# Reading a nanobody interface on a Rhizobium BON domain protein

The starting design was a 123-residue nanobody (VHH) that sat with its CDR2 and CDR3 loops against a helical stretch of the target, a BON domain-containing protein from an unclassified Rhizobium. All structures here were modeled, and the binding outcomes were predicted from them, not measured.

Target sequence: MVQLFQILTGHEDQCERGHSQSSMRAAIESALSADPDLDCTEITVTMLGQYAVLEGFAHSAGDIVRAMMIAEDVVGQGNVQSRMLRR

Starting nanobody: QVQLQESGGGLVQAGGSLRLSCTTSGLTSNNVELSWFRQAPGEEREFVGAIYVKYGILDYADSVKGRFTISRDNAKNTFYLQMNSLKTEDTAVYYCAARYLSASNIYGGPIYWGQGTQVTVSS

Here is the predicted structure of the unmutated complex.
């Protein structure tokens, strides 16, 4: 276990915000950060019961949809709402 | 097979309005982008707008925002482009298109095109 932990020490991305909250928020933030085609630097994830709410800004409607699809893969279909704006 | 057919094109005066229709058949998922493109003579085909059907999210090119509106009638398998405040630079052949989406490759699938309908805006 310890050696596997050390193998996973690489820093991956800019969307990690520190994870003092639920493991589900962390999983979504990690999945958003892992997508090479998505700029998630202005996307905020909030958990409300069974739902994930994506807020903030995206560059296009396609990026909003991409972020929602990524989050749905983590929390399940129909459990994501977007309050993101385009900028 | 996915098939798309445009209708509603024609001649209209600048400042006027026109509504295009695109009838779809053969779509097997609602996780689909339905879109409009246009091509003026000698130009590349240009994005006009889209609806992401599953999410109800709309997108428009800057050149048409506030003037064009996309809507959909799921019962008729038809989506529309309402064009208001038309300008001569809106003259083009208008195409509808469909593309399935996936989480791992949102833009990777094939694009299915309609045949196009001519819109001519006279001054």
């Amino acid at each position: 276990m310890v050696q596997l932990f050390q193998i996973l020490t690489g820093h991956e991305d800019q969307c990690e915000r520190g994870h003092s909250q639920s493991s589900m928020r962390a999983a979504i933030e990690s999945a958003l950060s892992a997508d090479p085609d998505l700029d998630c630097t202005e996307i905020t994830v909030t958990m409300l019961g069974q739902y994930a709410v994506l807020e903030g800004f995206a560059h296009s409607a396609g990026d909003i949809v991409r972020a929602m699809m990524i989050a749905e893969d983590v929390v399940g279909q129909g459990n994501v709402q977007s309050r993101m704006l385009r900028r | 097979q996915v098939q798309l057919q445009e209708s509603g094109g024609g001649l209209v005066q600048a400042g006027g309005s026109l509504r295009l229709s695109c009838t779809t058949s053969g779509l097997t998922s609602n996780n689909v982008e339905l879109s409009w493109f246009r091509q003026a003579p000698g130009e590349e085909r240009e994005f006009v707008g889209a609806i992401y059907v599953k999410y109800g999210i709309l997108d428009y090119a800057d050149s048409v925002k506030g003037r064009f509106t996309i809507s959909r009638d799921n019962a008729k398998n038809t989506f529309y482009l309402q064009m208001n405040s038309l300008k001569t630079e809106d003259t083009a052949v208008y195409y509808c298109a469909a593309r399935y989406l996936s989480a791992s490759n949102i833009y990777g699938g094939p694009i299915y095109w309609g045949q196009g309908t001519q819109v001519t805006v006279s001054s």

Numbering runs sequentially along each chain, without an antibody scheme.

In CDR2, Tyr52, Tyr55 and Ile57 covered a largely nonpolar target surface around Val65, while Lys54 and Asp59 formed salt bridges with the target's Glu72 and Arg86. From CDR3, Leu101 and Ile106 met the target's Met69. Each round edited the baseline, the best design up to that point.

## Round 1: N31Q and L101S

The binder's Asn31, in CDR1, grazed the target's Met69, and Leu101 rested against it. With glutamine and serine in their places, the design was predicted to bind worse. Its placement was uncertain. Serine may have offered methionine too little nonpolar surface, but the two edits could not be separated.

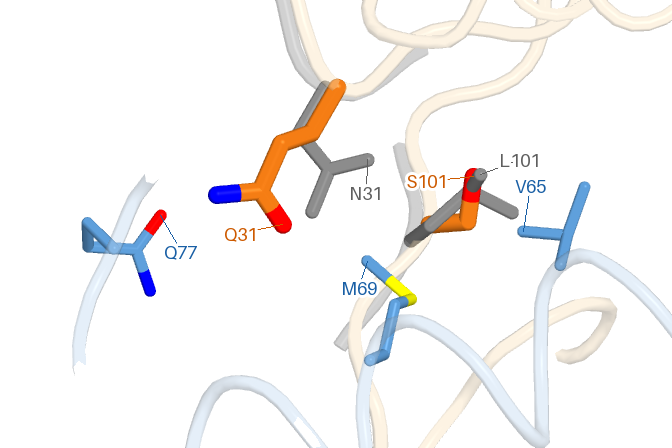
L101S and N31Q near the target's Val65, Met69 and Gln77, with old side chains gray, new ones orange and target residues blue. Here and below, any dashes link polar atoms that lie close in one sampled model; the description keeps to bonds found in a majority of the models.

## Round 2: Y52M

Tyr52 lay over the target's Ala61, Gly62 and Val65. Methionine here was predicted to be severely damaging, and no reliable binding mode emerged. Alanine and glycine leave a shallow surface on a helix, which a flat ring probably covered better than a flexible chain.

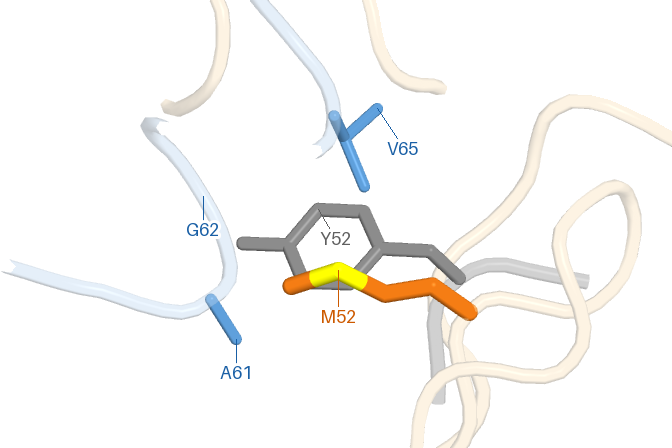
Y52M beside the target's Ala61, Gly62 and Val65.

## Round 3: Y55S

Tyr55 contacted the target's Val65, Met68, Met69 and Glu72, also hydrogen bonding to the glutamate. The serine variant ranked far lower and could not be placed with confidence. Serine kept a hydroxyl but likely lacked both the reach for Glu72 and the bulk to cover the methionines.

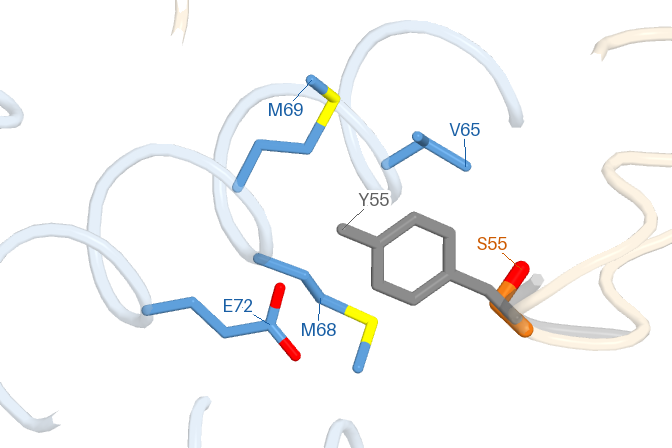
Y55S laid onto the baseline pose, with the target's Val65, Met68, Met69 and Glu72.

## Round 4: I106V

Ile106 leaned on the target's Val65, Arg66 and Met69. Shortening it to valine was predicted to be neutral. Valine only brushed Gly62, Arg66 and Met69, so close packing here seemed to matter little. Isoleucine stayed.

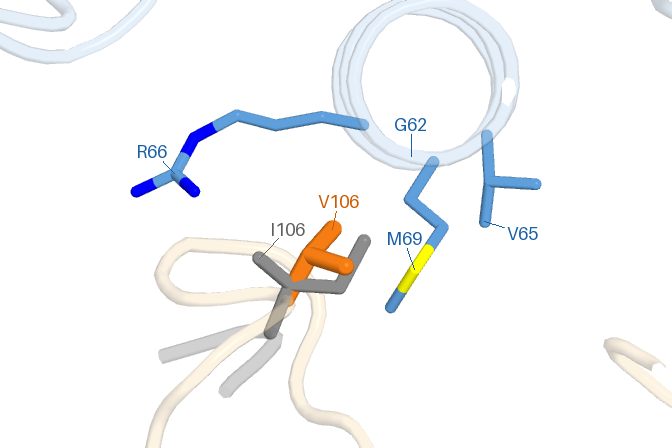
I106V among the target's Gly62, Val65, Arg66 and Met69.

## Round 5: L101W

Leu101, the neighbor of the target's Met69, became tryptophan. The variant was predicted to bind more weakly, and its orientation was unresolved. Aromatic rings often pair well with methionine, but the fused rings may have been too bulky for this spot.

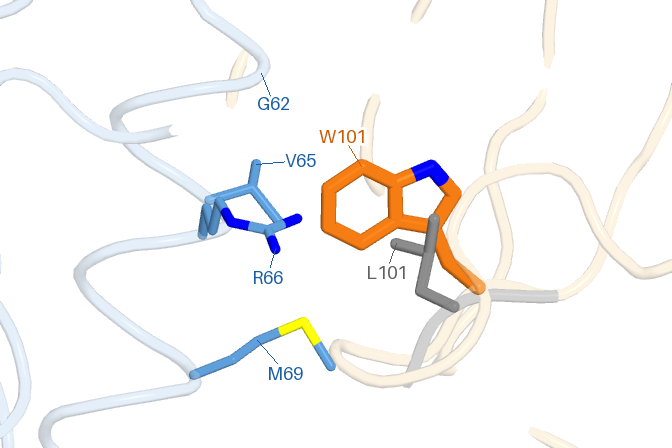
L101W with the target's Gly62, Val65, Arg66 and Met69.

## Round 6: Y52R

Arginine replaced the Tyr52 ring that covered the target's Ala61, Gly62 and Val65. Predicted binding was far worse, with no dependable pose. Like methionine, arginine lacked an aromatic ring, and it also brought charge to a nonpolar patch near the target's own Arg66.

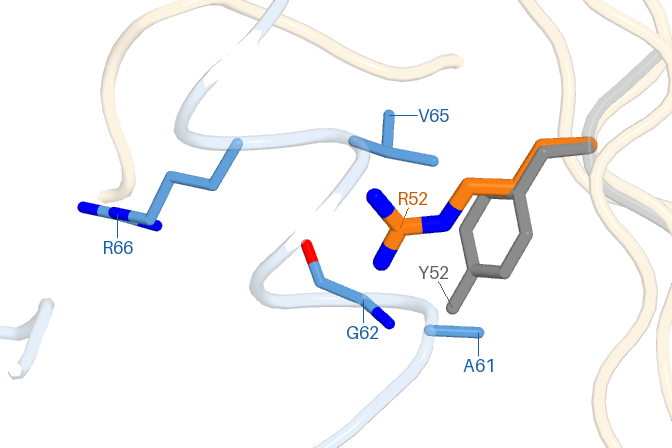
Y52R on the baseline pose, near the target's Ala61, Gly62, Val65 and Arg66.

## Round 7: L101F

Leu101, against the target's Met69, was exchanged for phenylalanine. This was predicted to be tolerated, with no real gain, so leucine remained. Phe101 reached Val65 as well as Met69. Elsewhere, the binder's Asp62 paired with Arg86, Ile106 met Gly62, and Tyr107 hydrogen bonded to Ser60. A single ring apparently fitted, though the added contacts did not explain the unchanged ranking.

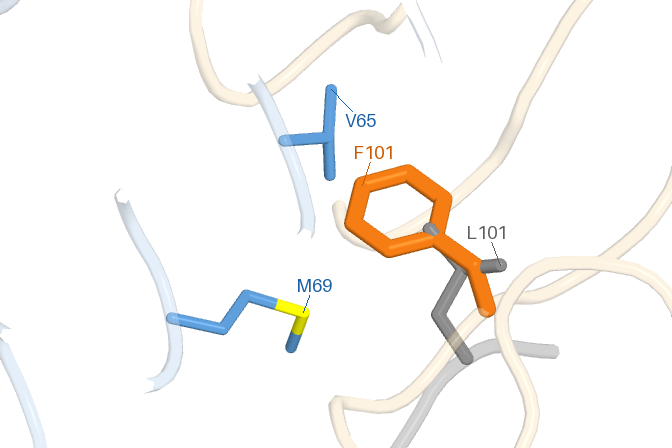
L101F next to the target's Val65 and Met69.

## Round 8: I57E

Ile57 sat against the target's Ala61, Ile64 and Val65. With glutamate there, the design ranked about the same, and the baseline stood. Glu57 kept the same partners, perhaps using its methylene groups while the carboxylate faced solvent.

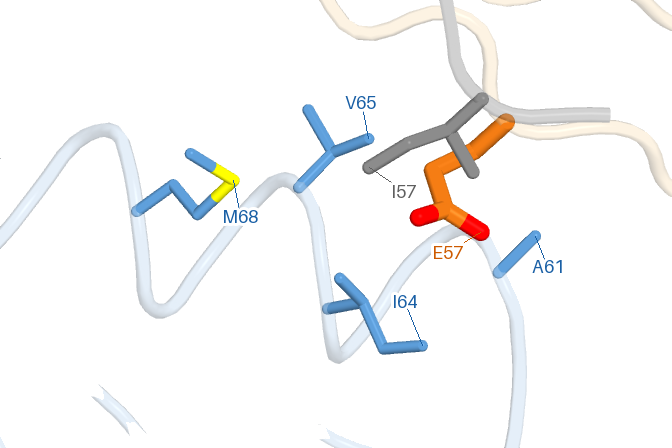
I57E alongside the target's Ala61, Ile64, Val65 and Met68.

## Round 9: Y107F

Tyr107, in CDR3, made only glancing contact with the target's Gly62. With phenylalanine, the design was predicted to bind far more tightly and became the baseline. Phe107 settled against Gly62, Val65 and Arg66. Losing the hydroxyl, which is costly to bury without a partner, plausibly let the ring move closer to the space left open by glycine.

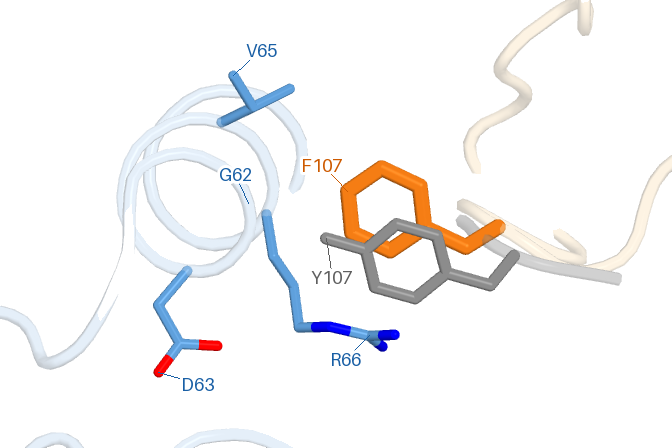
Y107F with the target's Gly62, Asp63, Val65 and Arg66.

## Round 10: K54T and Y55D

Lys54 formed a salt bridge with the target's Glu72 and a hydrogen bond to Gln77, while Tyr55 spanned Val65, Met68, Met69 and Glu72. Threonine and aspartate together were predicted to be strongly deleterious. No trustworthy arrangement was found. The pair removed a positive charge and a ring and likely put an acid near Glu72, though each edit's share was unknown.

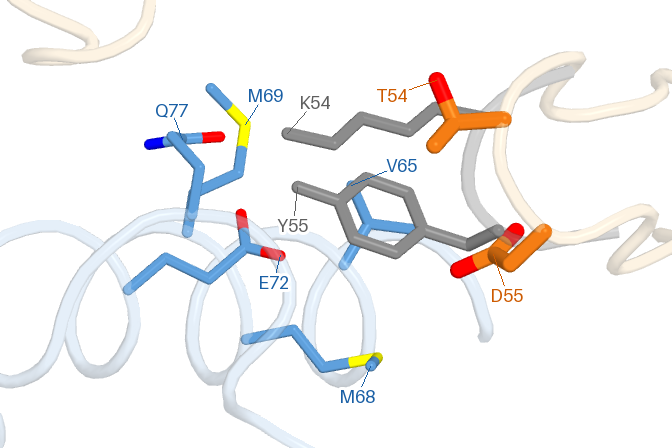
Y55D and K54T on the baseline pose, with the target's Val65, Met68, Met69, Glu72 and Gln77.

## Round 11: Y52R and F107L

In this baseline, Tyr52 touched the target's Ala61 and Val65, and Phe107 touched Gly62, Val65 and Arg66. Substituting arginine and leucine left the design ranked far lower, its position in doubt. Y52R alone had already been predicted to do great harm, so little could be learned about Leu107.

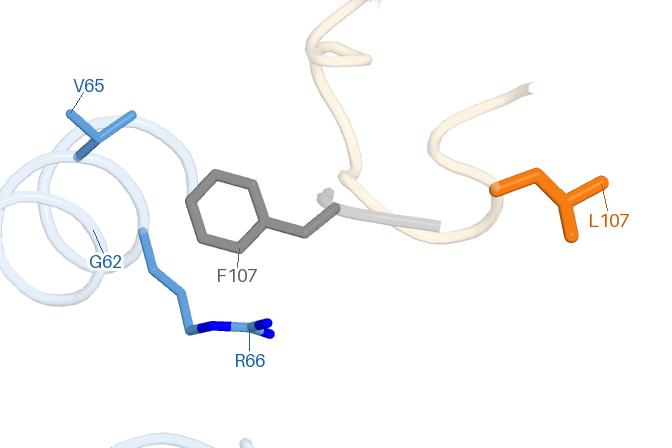
F107L on the baseline pose, beside the target's Gly62, Val65 and Arg66.

## Round 12: Y100H and I106P

Tyr100 had no persistent contact with the target, whereas Ile106 met its Arg66 and Met69. Histidine and proline together were predicted to be neutral and were not kept. His100 likewise made no lasting contact, and Pro106 retained both partners. As with valine, a compact nonpolar residue seemed sufficient at 106.

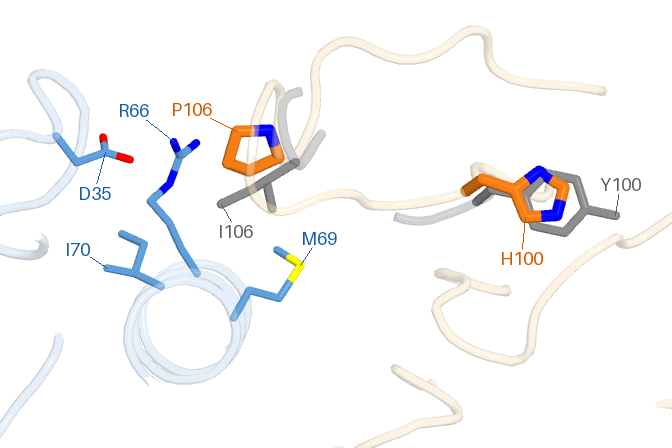
I106P and Y100H, with the target's Asp35, Arg66, Met69 and Ile70.

## Round 13: Y52F and A103V

Tyr52 covered the target's Ala61 and Val65, and Ala103, in CDR3, skimmed Met69 and Asp73. The variant with phenylalanine and valine was predicted to bind better, and both edits entered the baseline. Phe52 held the same contacts, suggesting that the hydroxyl was dispensable, while the larger Val103 pressed against Asp73. Either edit, or both, could have supplied the gain.

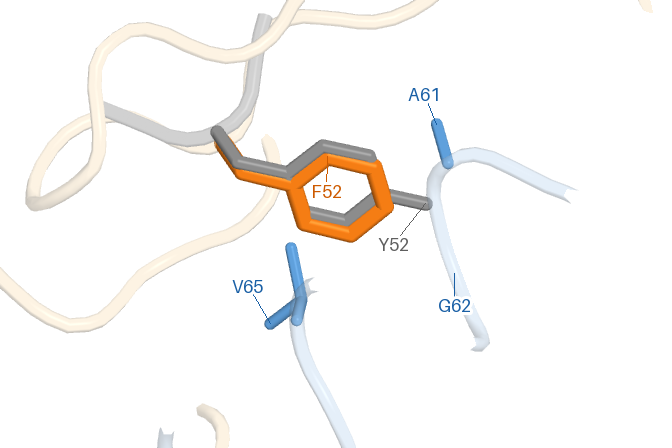
Y52F over the target's Ala61, Gly62 and Val65.

## Round 14: Y55F and L101N

Tyr55 lay along the target's Val65, Met68 and Met69 and hydrogen bonded to Glu72, while Leu101 adjoined Met69. Changing them to phenylalanine and asparagine was predicted to be highly damaging.

Phe55 kept its packing but lost the hydrogen bond, and Asn101 scarcely reached Val65 and Met69. The binder's Asn31 and Val103 moved against Met69, and Val103 gained a backbone hydrogen bond to Arg66 but left Asp73. Ile106 parted from Arg66, and the Leu58 backbone lost its hydrogen bond to Arg86. The missing hydroxyl, the polar residue at 101, or both may have unsettled the fit.

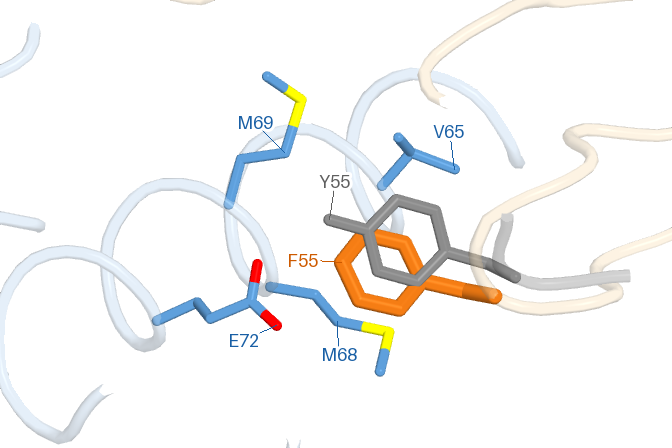
Y55F against the target's Val65, Met68, Met69 and Glu72.

## Round 15: F52L and D59E

Phe52 rested on the target's Ala61 and Val65, and Asp59 touched Ala61 while pairing with Arg86. With leucine and glutamate, the design was predicted to bind much more weakly and had no convincing pose. Losing the ring matched the earlier pattern at 52, but the longer acid might also have strained the salt bridge.

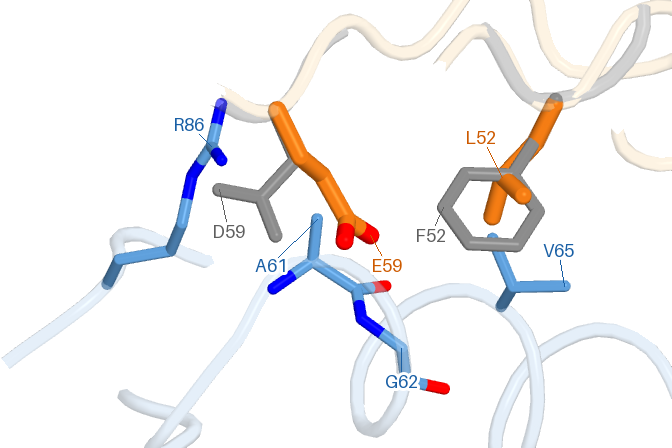
D59E and F52L on the baseline pose, with the target's Ala61, Gly62, Val65 and Arg86.

## Round 16: I57V and L101G

Ile57 contacted the target's Ala61, Ile64 and Val65, and Leu101 contacted Met69. Trimmed to valine and glycine, the design ranked far lower. Val57 lost Ile64, Gly101 hardly met Met69, and the binder's Phe107 shifted from Gly62 and Arg66 to Met69. Removing the leucine side chain may have let CDR3 rearrange, although I57V could have contributed.

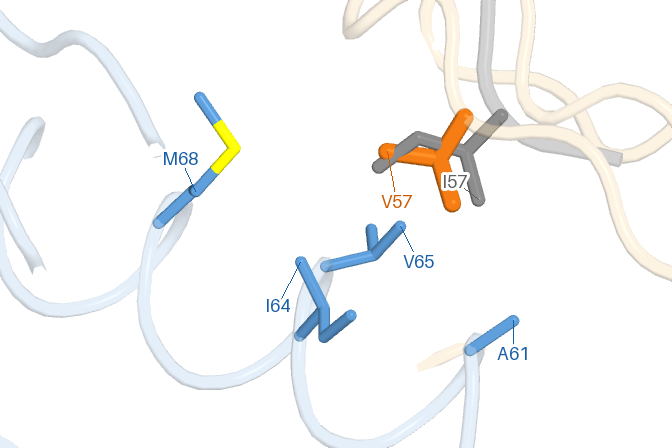
I57V near the target's Ala61, Ile64, Val65 and Met68.

## The resulting design

The best design came from round 13 and carried Y52F, A103V and Y107F. It was predicted to bind far better than the starting nanobody, and its interface was modeled with confidence.

Final nanobody: QVQLQESGGGLVQAGGSLRLSCTTSGLTSNNVELSWFRQAPGEEREFVGAIFVKYGILDYADSVKGRFTISRDNAKNTFYLQMNSLKTEDTAVYYCAARYLSVSNIFGGPIYWGQGTQVTVSS

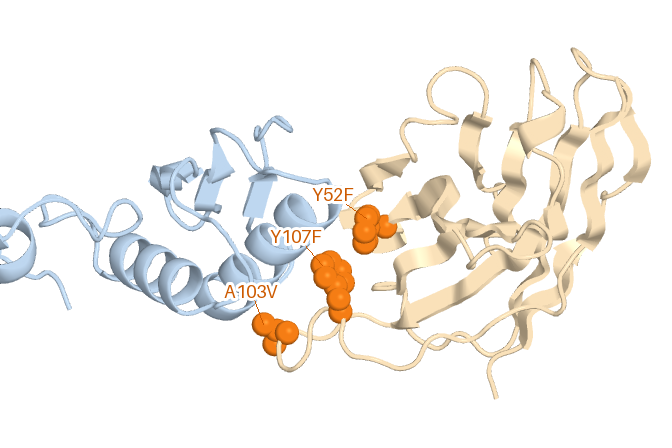
The whole final complex, with the target pale blue, the binder pale orange and side chains that differ from the start as orange spheres.

## What this target wants from a binder

The predictions favored aromatic rings along the target's helical face: phenylalanine or tyrosine at binder position 52 over Ala61 and Val65, tyrosine at 55 across the methionines to Glu72, and phenylalanine at 107 against Gly62 and Arg66. Y107F was the only edit shown to help on its own. At 101, leucine or phenylalanine suited Met69.

Around this core, the best design kept the binder's Lys54 paired with Glu72 and Gln77, and its Asp59 and Leu58 backbone with Arg86, though none was tested alone. Valine at 103, against Asp73, was favored in combination with Phe52. Positions 57 and 106 were more forgiving, accepting glutamate and compact nonpolar residues respectively.

The predictions argued against giving up the ring at 52 or 55 and against tryptophan at 101. Small or polar residues at 101 also fared poorly, though always alongside another edit.